Mutations in a minibinder against Stenotrophomonas glutathione peroxidase

The target was glutathione peroxidase from Stenotrophomonas, represented by this sequence: MSDTPPDRLAVNPTSPFHDPAMLERGIGVRFNGIERDDVEEYSISEGWIRVQAGKARDRRGNPMTLKINGSVEAYFLAGRNE

The starting binder had this sequence: SEEMSEEQFQIKKEIFIALMKQYKEQNDATPEELYEVFEQFVEDFPPHHKELFKELFLEFLKQ

In silico complex, binder last:
Amino acid sequence: MSDTPPDRLAVNPTSPFHDPAMLERGIGVRFNGIERDDVEEYSISEGWIRVQAGKARDRRGNPMTLKINGSVEAYFLAGRNE
Amino acid sequence: SEEMSEEQFQIKKEIFIALMKQYKEQNDATPEELYEVFEQFVEDFPPHHKELFKELFLEFLKQ
């Protein structure tokens, strides 16, 4: 059982980095020192987050996501097990 | 009244700038197409925030 969140984690179930057990535990993300609640995927070692671009849509009409580079920290929201 | 905290504003500004740059580069988008994407991005914002992002949008087009 891990004390820390994984290096990379995705909400999208089609992603190879989707981990429902980790997501069920509740994962918080801090990006460039700011707590975020809009992160769909992150990588600590590569230093980026993926977020939805509001209601913006691509040319096919699909919701857009964006990868933004920066400093990533991840933590479990349940403070009893940290 | 609705307010966007300074942190929330900086978060949305960061996302907006990335959106404009990546959409333009990936799609070779015209200013008109970028304006449509901008309108979608701010669709749910209060009017005063829409004006702030419109200023950011116009500044982006100058570059």

All structures and outcomes described here were computed, and no affinity was measured.

The first trial introduced I11Y and A29E into the starting binder, the initial baseline, and was predicted to be very harmful. In helix 1, Ile11 had rested against the target's Ile34 and Arg36. Tyrosine left Ile34, reached Ile49 and hydrogen-bonded to Asp38, while the binder's Glu29 formed a salt bridge with the target's Arg59. These gains may have come at the expense of fit, since the binder's Glu14 lost the target's Ile68 and its Asn27 lost a backbone hydrogen bond to Arg59.

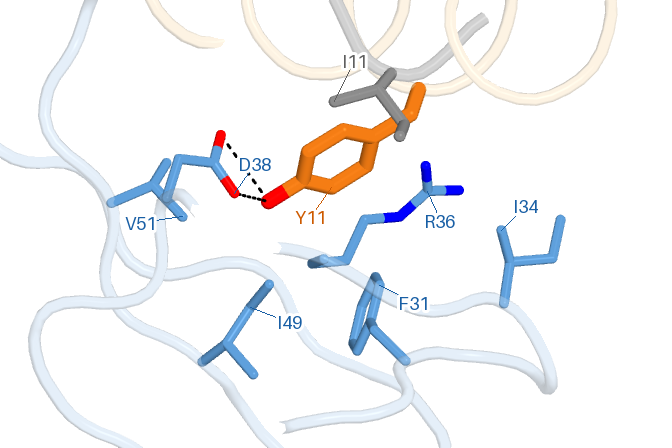
I11Y is shown with the old side chain in gray, the new one in orange and target residues, including Ile34, Arg36 and Asp38, in blue. Throughout, dashed lines are the polar contacts of just the one model drawn; the text goes by what most predictions agree on, which may be fewer bonds.

E7K and Q40K together were computed to be favorable. Lys7 in helix 1 kept the glutamate's contact with the target's Ile34 and added a hydrogen bond to the backbone of Glu35, an acidic residue that plausibly suits a positive neighbor. In helix 2, Lys40 traded the glutamine's hydrogen bond to the target's Arg57 backbone for packing against Lys55 and Ala56. The binder's Glu43 also gained a salt bridge to Lys55, and its Phe41 reached Gly54. Neither mutation could be credited alone, and both entered the baseline.

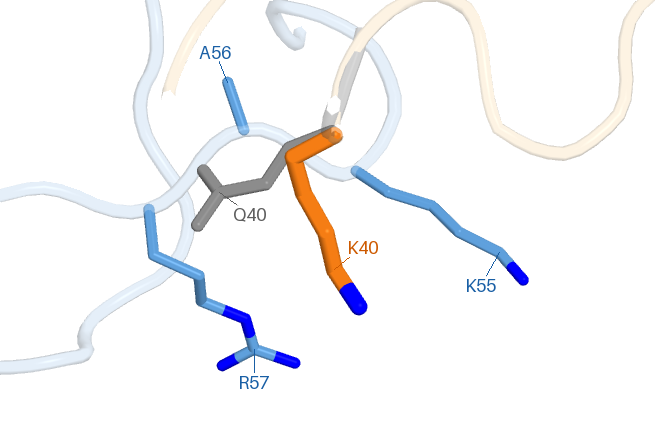
Q40K is shown with target residues Lys55, Ala56 and Arg57.

The next trial combined I11A, Y23K and K40N, with a strongly unfavorable prediction. Ala11 still met the target's Arg36 and Lys23 still met its Met64, but Asn40 only grazed Lys55. The hydrogen bonds from the binder's Lys7 and Gln22 to the target backbone disappeared. Smaller or more slender side chains probably offered less surface to hold the helices in place.

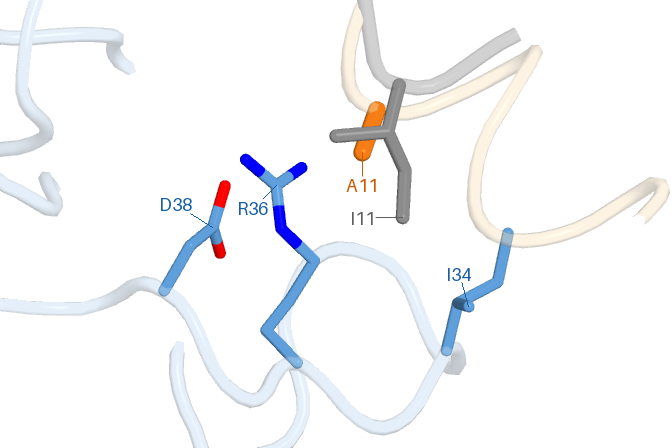
I11A is shown with target residues Ile34, Arg36 and Asp38.

N27D, E33Q and F41T were predicted to be highly harmful as a set. Asn27, at the end of helix 1, and Glu33, in helix 2, had both held the target's Arg59. Asp27 merely brushed it, and uncharged Gln33 could not keep the salt bridge. Thr41 lost the phenylalanine's contacts with the target's Ala53 and Gly54, and the binder's Leu19 left Met64 and Leu66. Polar and nonpolar anchors had thus gone together.

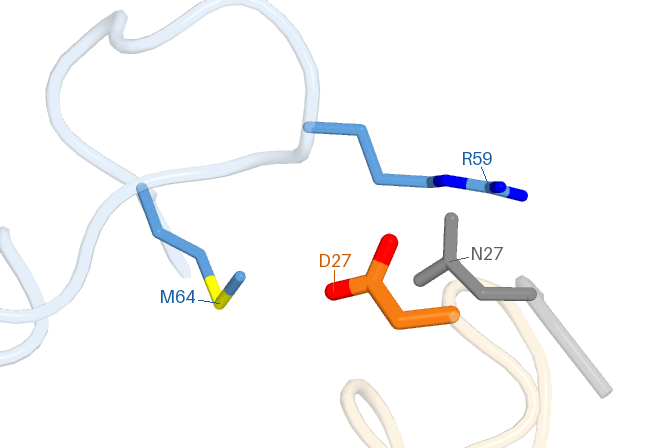
N27D is shown with target residues Arg59 and Met64.

For K7E, N27V and E33D, the computed result was very unfavorable. No reliable placement on the target emerged, so new contacts could not be read. The mutations had altered both the binder's link to the target's Glu35 backbone and its hold on Arg59, which may have loosened opposite ends of the interface at once.

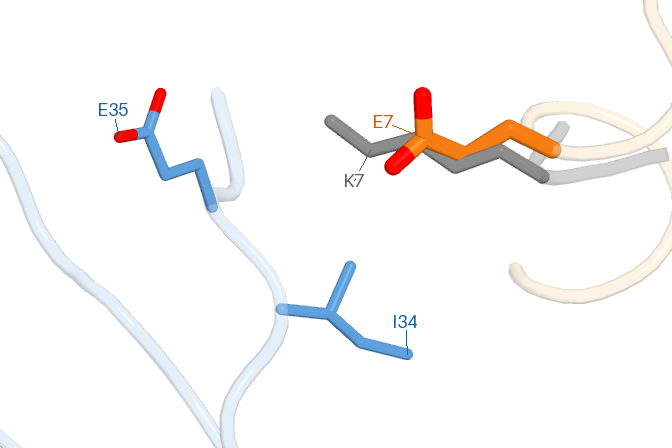
K7E is shown with target residues Ile34 and Glu35.

Pairing Q26E with N27D was also predicted to do great harm. Position 26 made no lasting target contact before or after. Asp27 lost the asparagine's packing and backbone hydrogen bond with the target's Arg59, and the binder's unchanged Glu33 lost its salt bridge as well. Extra negative charge near an arginine did not secure it, perhaps because the clustered acids disturbed the local geometry.

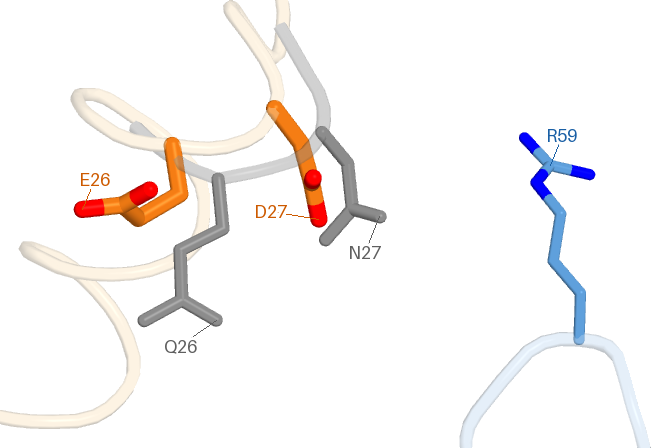
Q26E and N27D are shown with the target's Arg59.

K7E with L19I proved strongly unfavorable in the calculation. Glu7 kept the target's Ile34 but lost the hydrogen bond to Glu35. Ile19, in helix 1, retained the leucine's contacts with the target's Ala53, Met64 and Leu66 but not Ala56. Despite some new contacts elsewhere, the binder's Glu14 lost both Arg36 and Ile68. Isoleucine branches closer to the backbone than leucine and may have shifted the helix, although the charge reversal could also have been responsible.

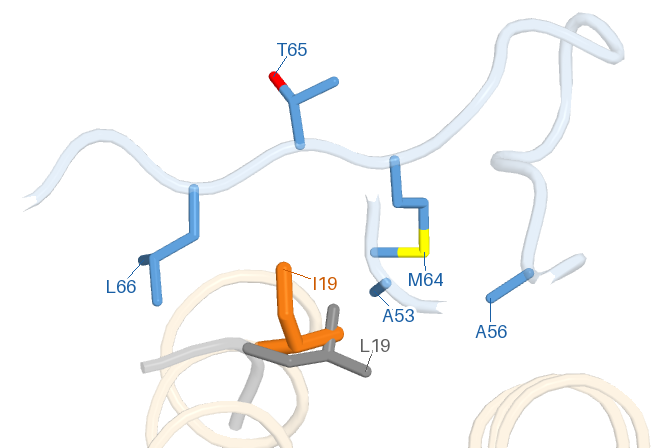
L19I is shown with target residues Ala53, Ala56, Met64 and Leu66.

K7R and E33D each conserved charge, and the pair was predicted to be very harmful. Arg7 kept the hydrogen bond to the target's Glu35 backbone but left Ile34. Asp33 had no stable partner, and the binder's Asn27 lost its hydrogen bond to the target's Arg59. Aspartate is one methylene shorter than glutamate, so the salt bridge probably required reach as well as charge.

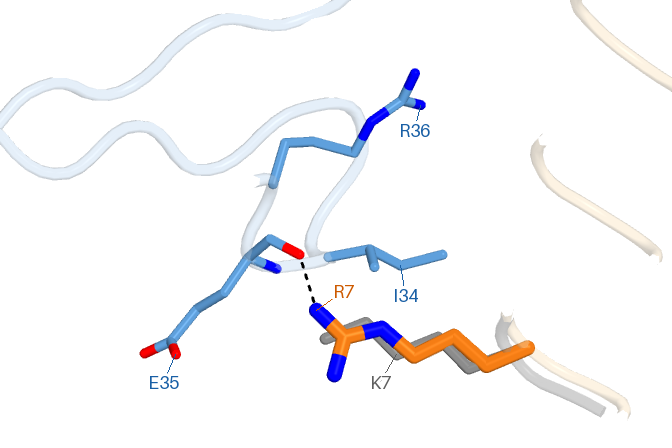
K7R is shown with target residues Ile34, Glu35 and Arg36.

The combination of D28N, V37I and H49N was computed to be unfavorable. Loop residue 28 still only skimmed the target's Arg59, and residue 49 in helix 3 stayed clear of the target. Ile37 in helix 2 extended the valine's faint contact with the target's Ala56 to Arg57 and Met64, while the binder's Leu19 lost Ala56. Crowding was possible, but these small changes offered no firm explanation.

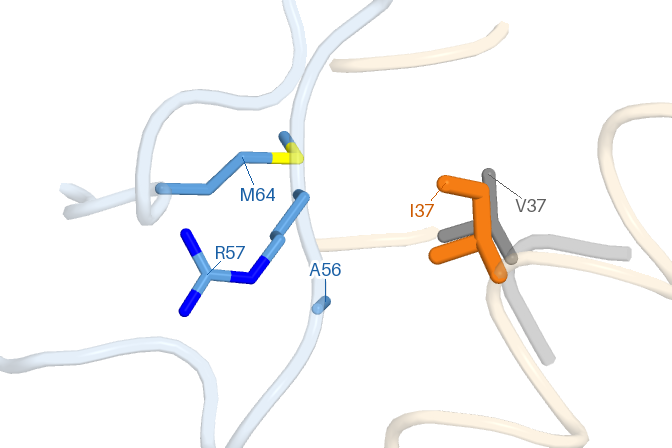
V37I is shown with target residues Ala56, Arg57 and Met64.

A trial of K7R with I15K was predicted to be harmful. This time Arg7 kept the target's Ile34 and lost the hydrogen bond to Glu35. Lys15 in helix 1 preserved the isoleucine's contact with the target's Val51, adding a salt bridge to Asp38 and a hydrogen bond to the Gln52 backbone. However, the binder's Leu19, Gln22 and Phe41 lost Ala53, Leu66 and Gly54, respectively. The new polar bonds apparently did not repay the lost packing.

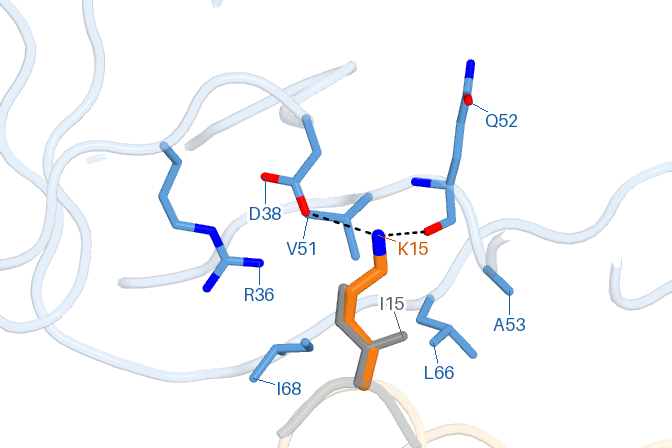
I15K is shown with target residues Asp38, Val51 and Gln52.

With E14M and A18M in helix 1, the prediction was highly unfavorable. Glu14 had lain against the target's Phe31 and Ile68 while forming a salt bridge with Arg36; methionine kept only a glancing contact with Arg36. Met18 added the target's Leu66 to the alanine's contact with Ile68, but the binder's Lys7 and Gln22 lost their hydrogen bonds to the target backbone. Added hydrophobic bulk seemed a poor substitute for an acid that both packed and paired.

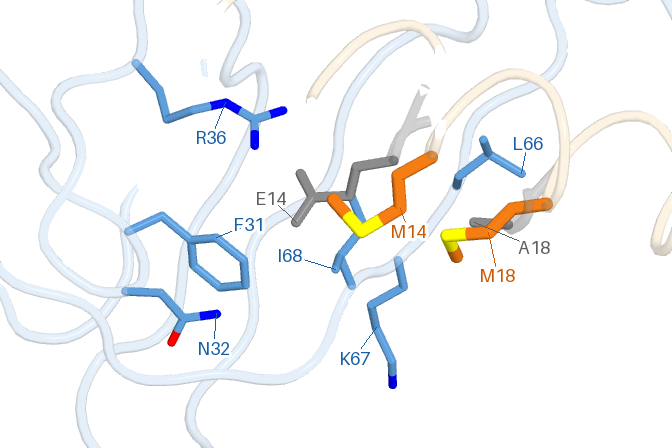
E14M and A18M are shown with target residues Phe31, Arg36, Leu66 and Ile68.

E33Y and D44E were predicted to cause severe harm. The complex could not be modelled with confidence. Tyrosine removed the charge that had paired with the target's Arg59, and glutamate lengthened the loop residue that had paired with its Lys55. Either could have disrupted a salt bridge.

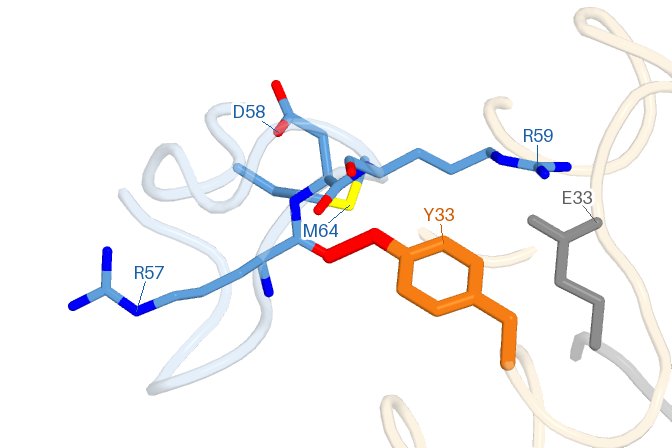
E33Y is shown with target residues Arg57, Asp58, Arg59 and Met64.

Introducing I11W, Q22I and Y23D into helix 1 was computed to be very unfavorable, and left the binding arrangement uncertain. Tryptophan may have been too large beside the target's Arg36. Isoleucine lacked the amide of Gln22, which had bonded to the target's Lys67 backbone, and aspartate replaced an aromatic ring against its nonpolar Met64.

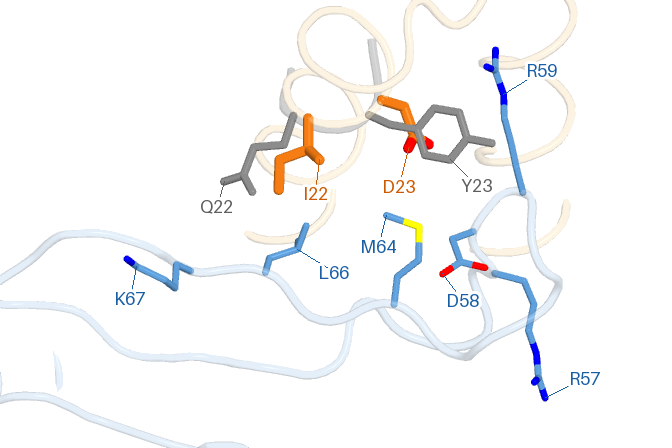
Q22I and Y23D, laid onto the baseline's pose, are shown with target residues Met64, Leu66 and Lys67.

K24G in helix 1 and L58K in helix 3 were predicted to be harmless, leaving the result about level. Neither position engaged the target before or after, which probably explained the tolerance. The binder's Ile15 gained the target's Ala53 as its Phe41 lost Gly54. The baseline remained as it was.

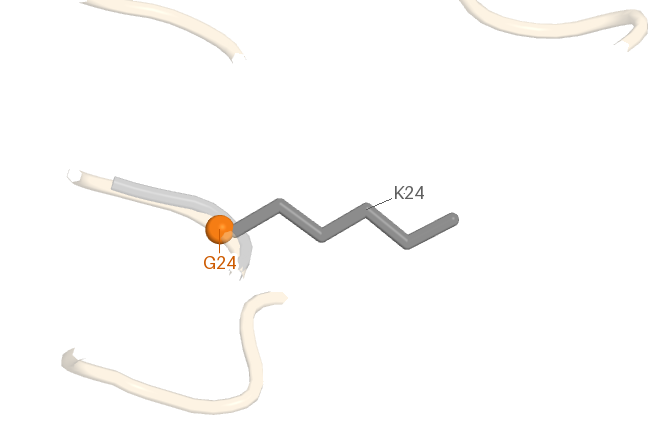
K24G is shown with no target residue near enough to be drawn.

The computed effect of E14I with F41L was strongly unfavorable. No dependable complex was obtained. Isoleucine could not form the salt bridge with the target's Arg36, and leucine lacked the broad ring that had met its Ala53 and Gly54, so each helix may have lost a support.

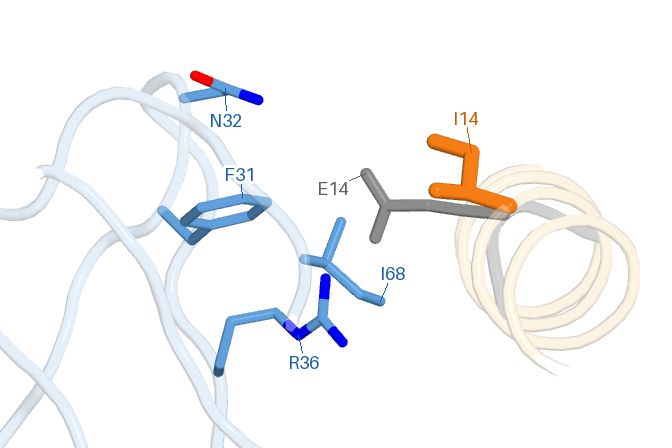
E14I, laid onto the baseline's pose, is shown with target residues Phe31, Arg36 and Ile68.

N27E and D28E were predicted to be very harmful. Glu27 kept the backbone hydrogen bond to the target's Arg59 and gained a salt bridge with it, while residue 28 remained marginal. Elsewhere, the binder's Glu43 lost its salt bridge to the target's Lys55, and its Phe41 lost Gly54. The contacts did not account for so large a decline.

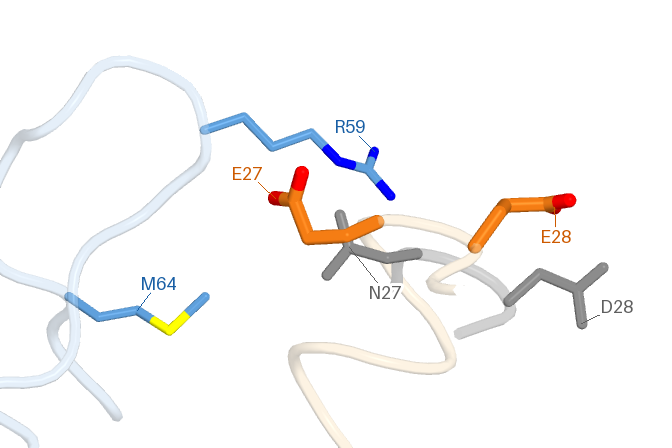
N27E and D28E are shown with target residues Arg59 and Met64.

Combining I15R, N27W and E33W was computed to be highly unfavorable, with no trustworthy binding geometry. Bulky indoles replaced the polar residues that had held the target's Arg59, and a long, charged side chain replaced the isoleucine against its Val51. Both crowding and lost polar bonds were plausible causes.

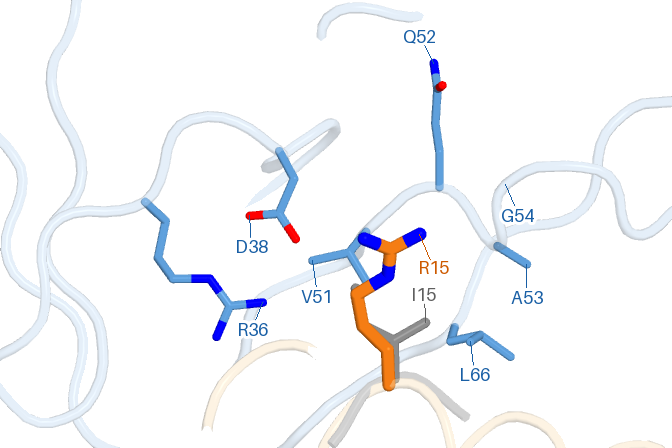
I15R is shown with target residues Asp38, Val51 and Ala53.

K24G, T30S and V42I were predicted to be helpful, and all three joined the baseline. These positions, in helix 1, the following loop and helix 2, had no sustained target contact in either form. The binder's Ile15 gained the target's Ala53, while its Lys40 lost Ala56 and its Phe41 lost Gly54. Similar shifts had accompanied K24G with L58K without benefit, so the contacts did not explain the gain. An indirect effect on the binder's fold was possible.

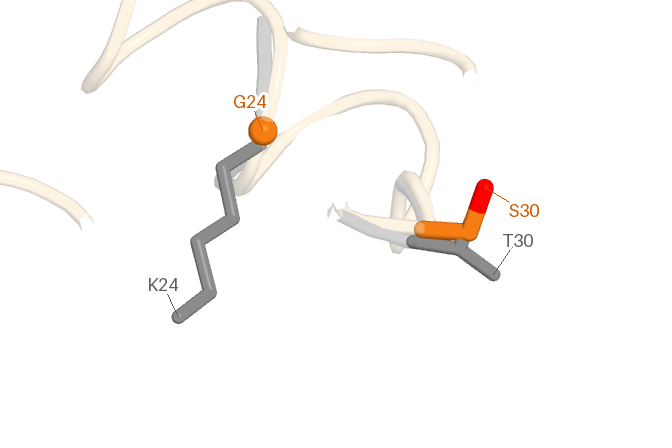
K24G and T30S are shown with no target residue near enough to be drawn.

The best design overall carried E7K, K24G, T30S, Q40K and V42I. It was predicted to be far more favorable than the start, with a confidently modelled interface and this sequence: SEEMSEKQFQIKKEIFIALMKQYGEQNDASPEELYEVFEKFIEDFPPHHKELFKELFLEFLKQ

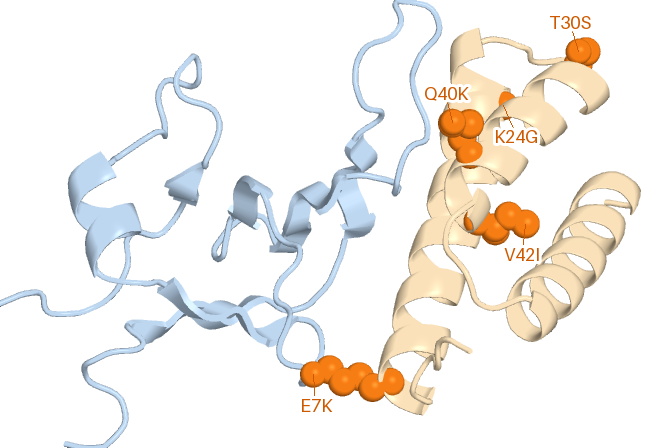
The final complex is shown with the target in pale blue, the binder in pale orange and side chains that differ from the start as orange spheres.

Because mutations came in groups, the preferences of single positions remained inferences. The predictions favored a closely fitting nonpolar face on the binder: Ile11 against the stem of the target's Arg36, Ile15 against Val51 and Ala53, a small Ala18 against Ile68, Leu19 against Ala53 and Leu66, and aromatic Tyr23 and Phe41 against Met64 and Ala53, respectively.

Around that face, they favored acids of suitable length opposite the target's basic residues: Glu14 for Arg36, Glu33 for Arg59, and Glu43 and Asp44 for Lys55. The binder's Lys7 and Gln22 bonded to the target backbone at Glu35 and Lys67, its neutral Asn27 helped hold Arg59, and its long Lys40 lay along Lys55. The predictions argued against removing the acid at binder position 14, shortening or neutralizing it at 33, replacing Asn27 even with an acid, and changing the size or polarity of the packed residues. New salt bridges were not enough when the existing fit was disturbed.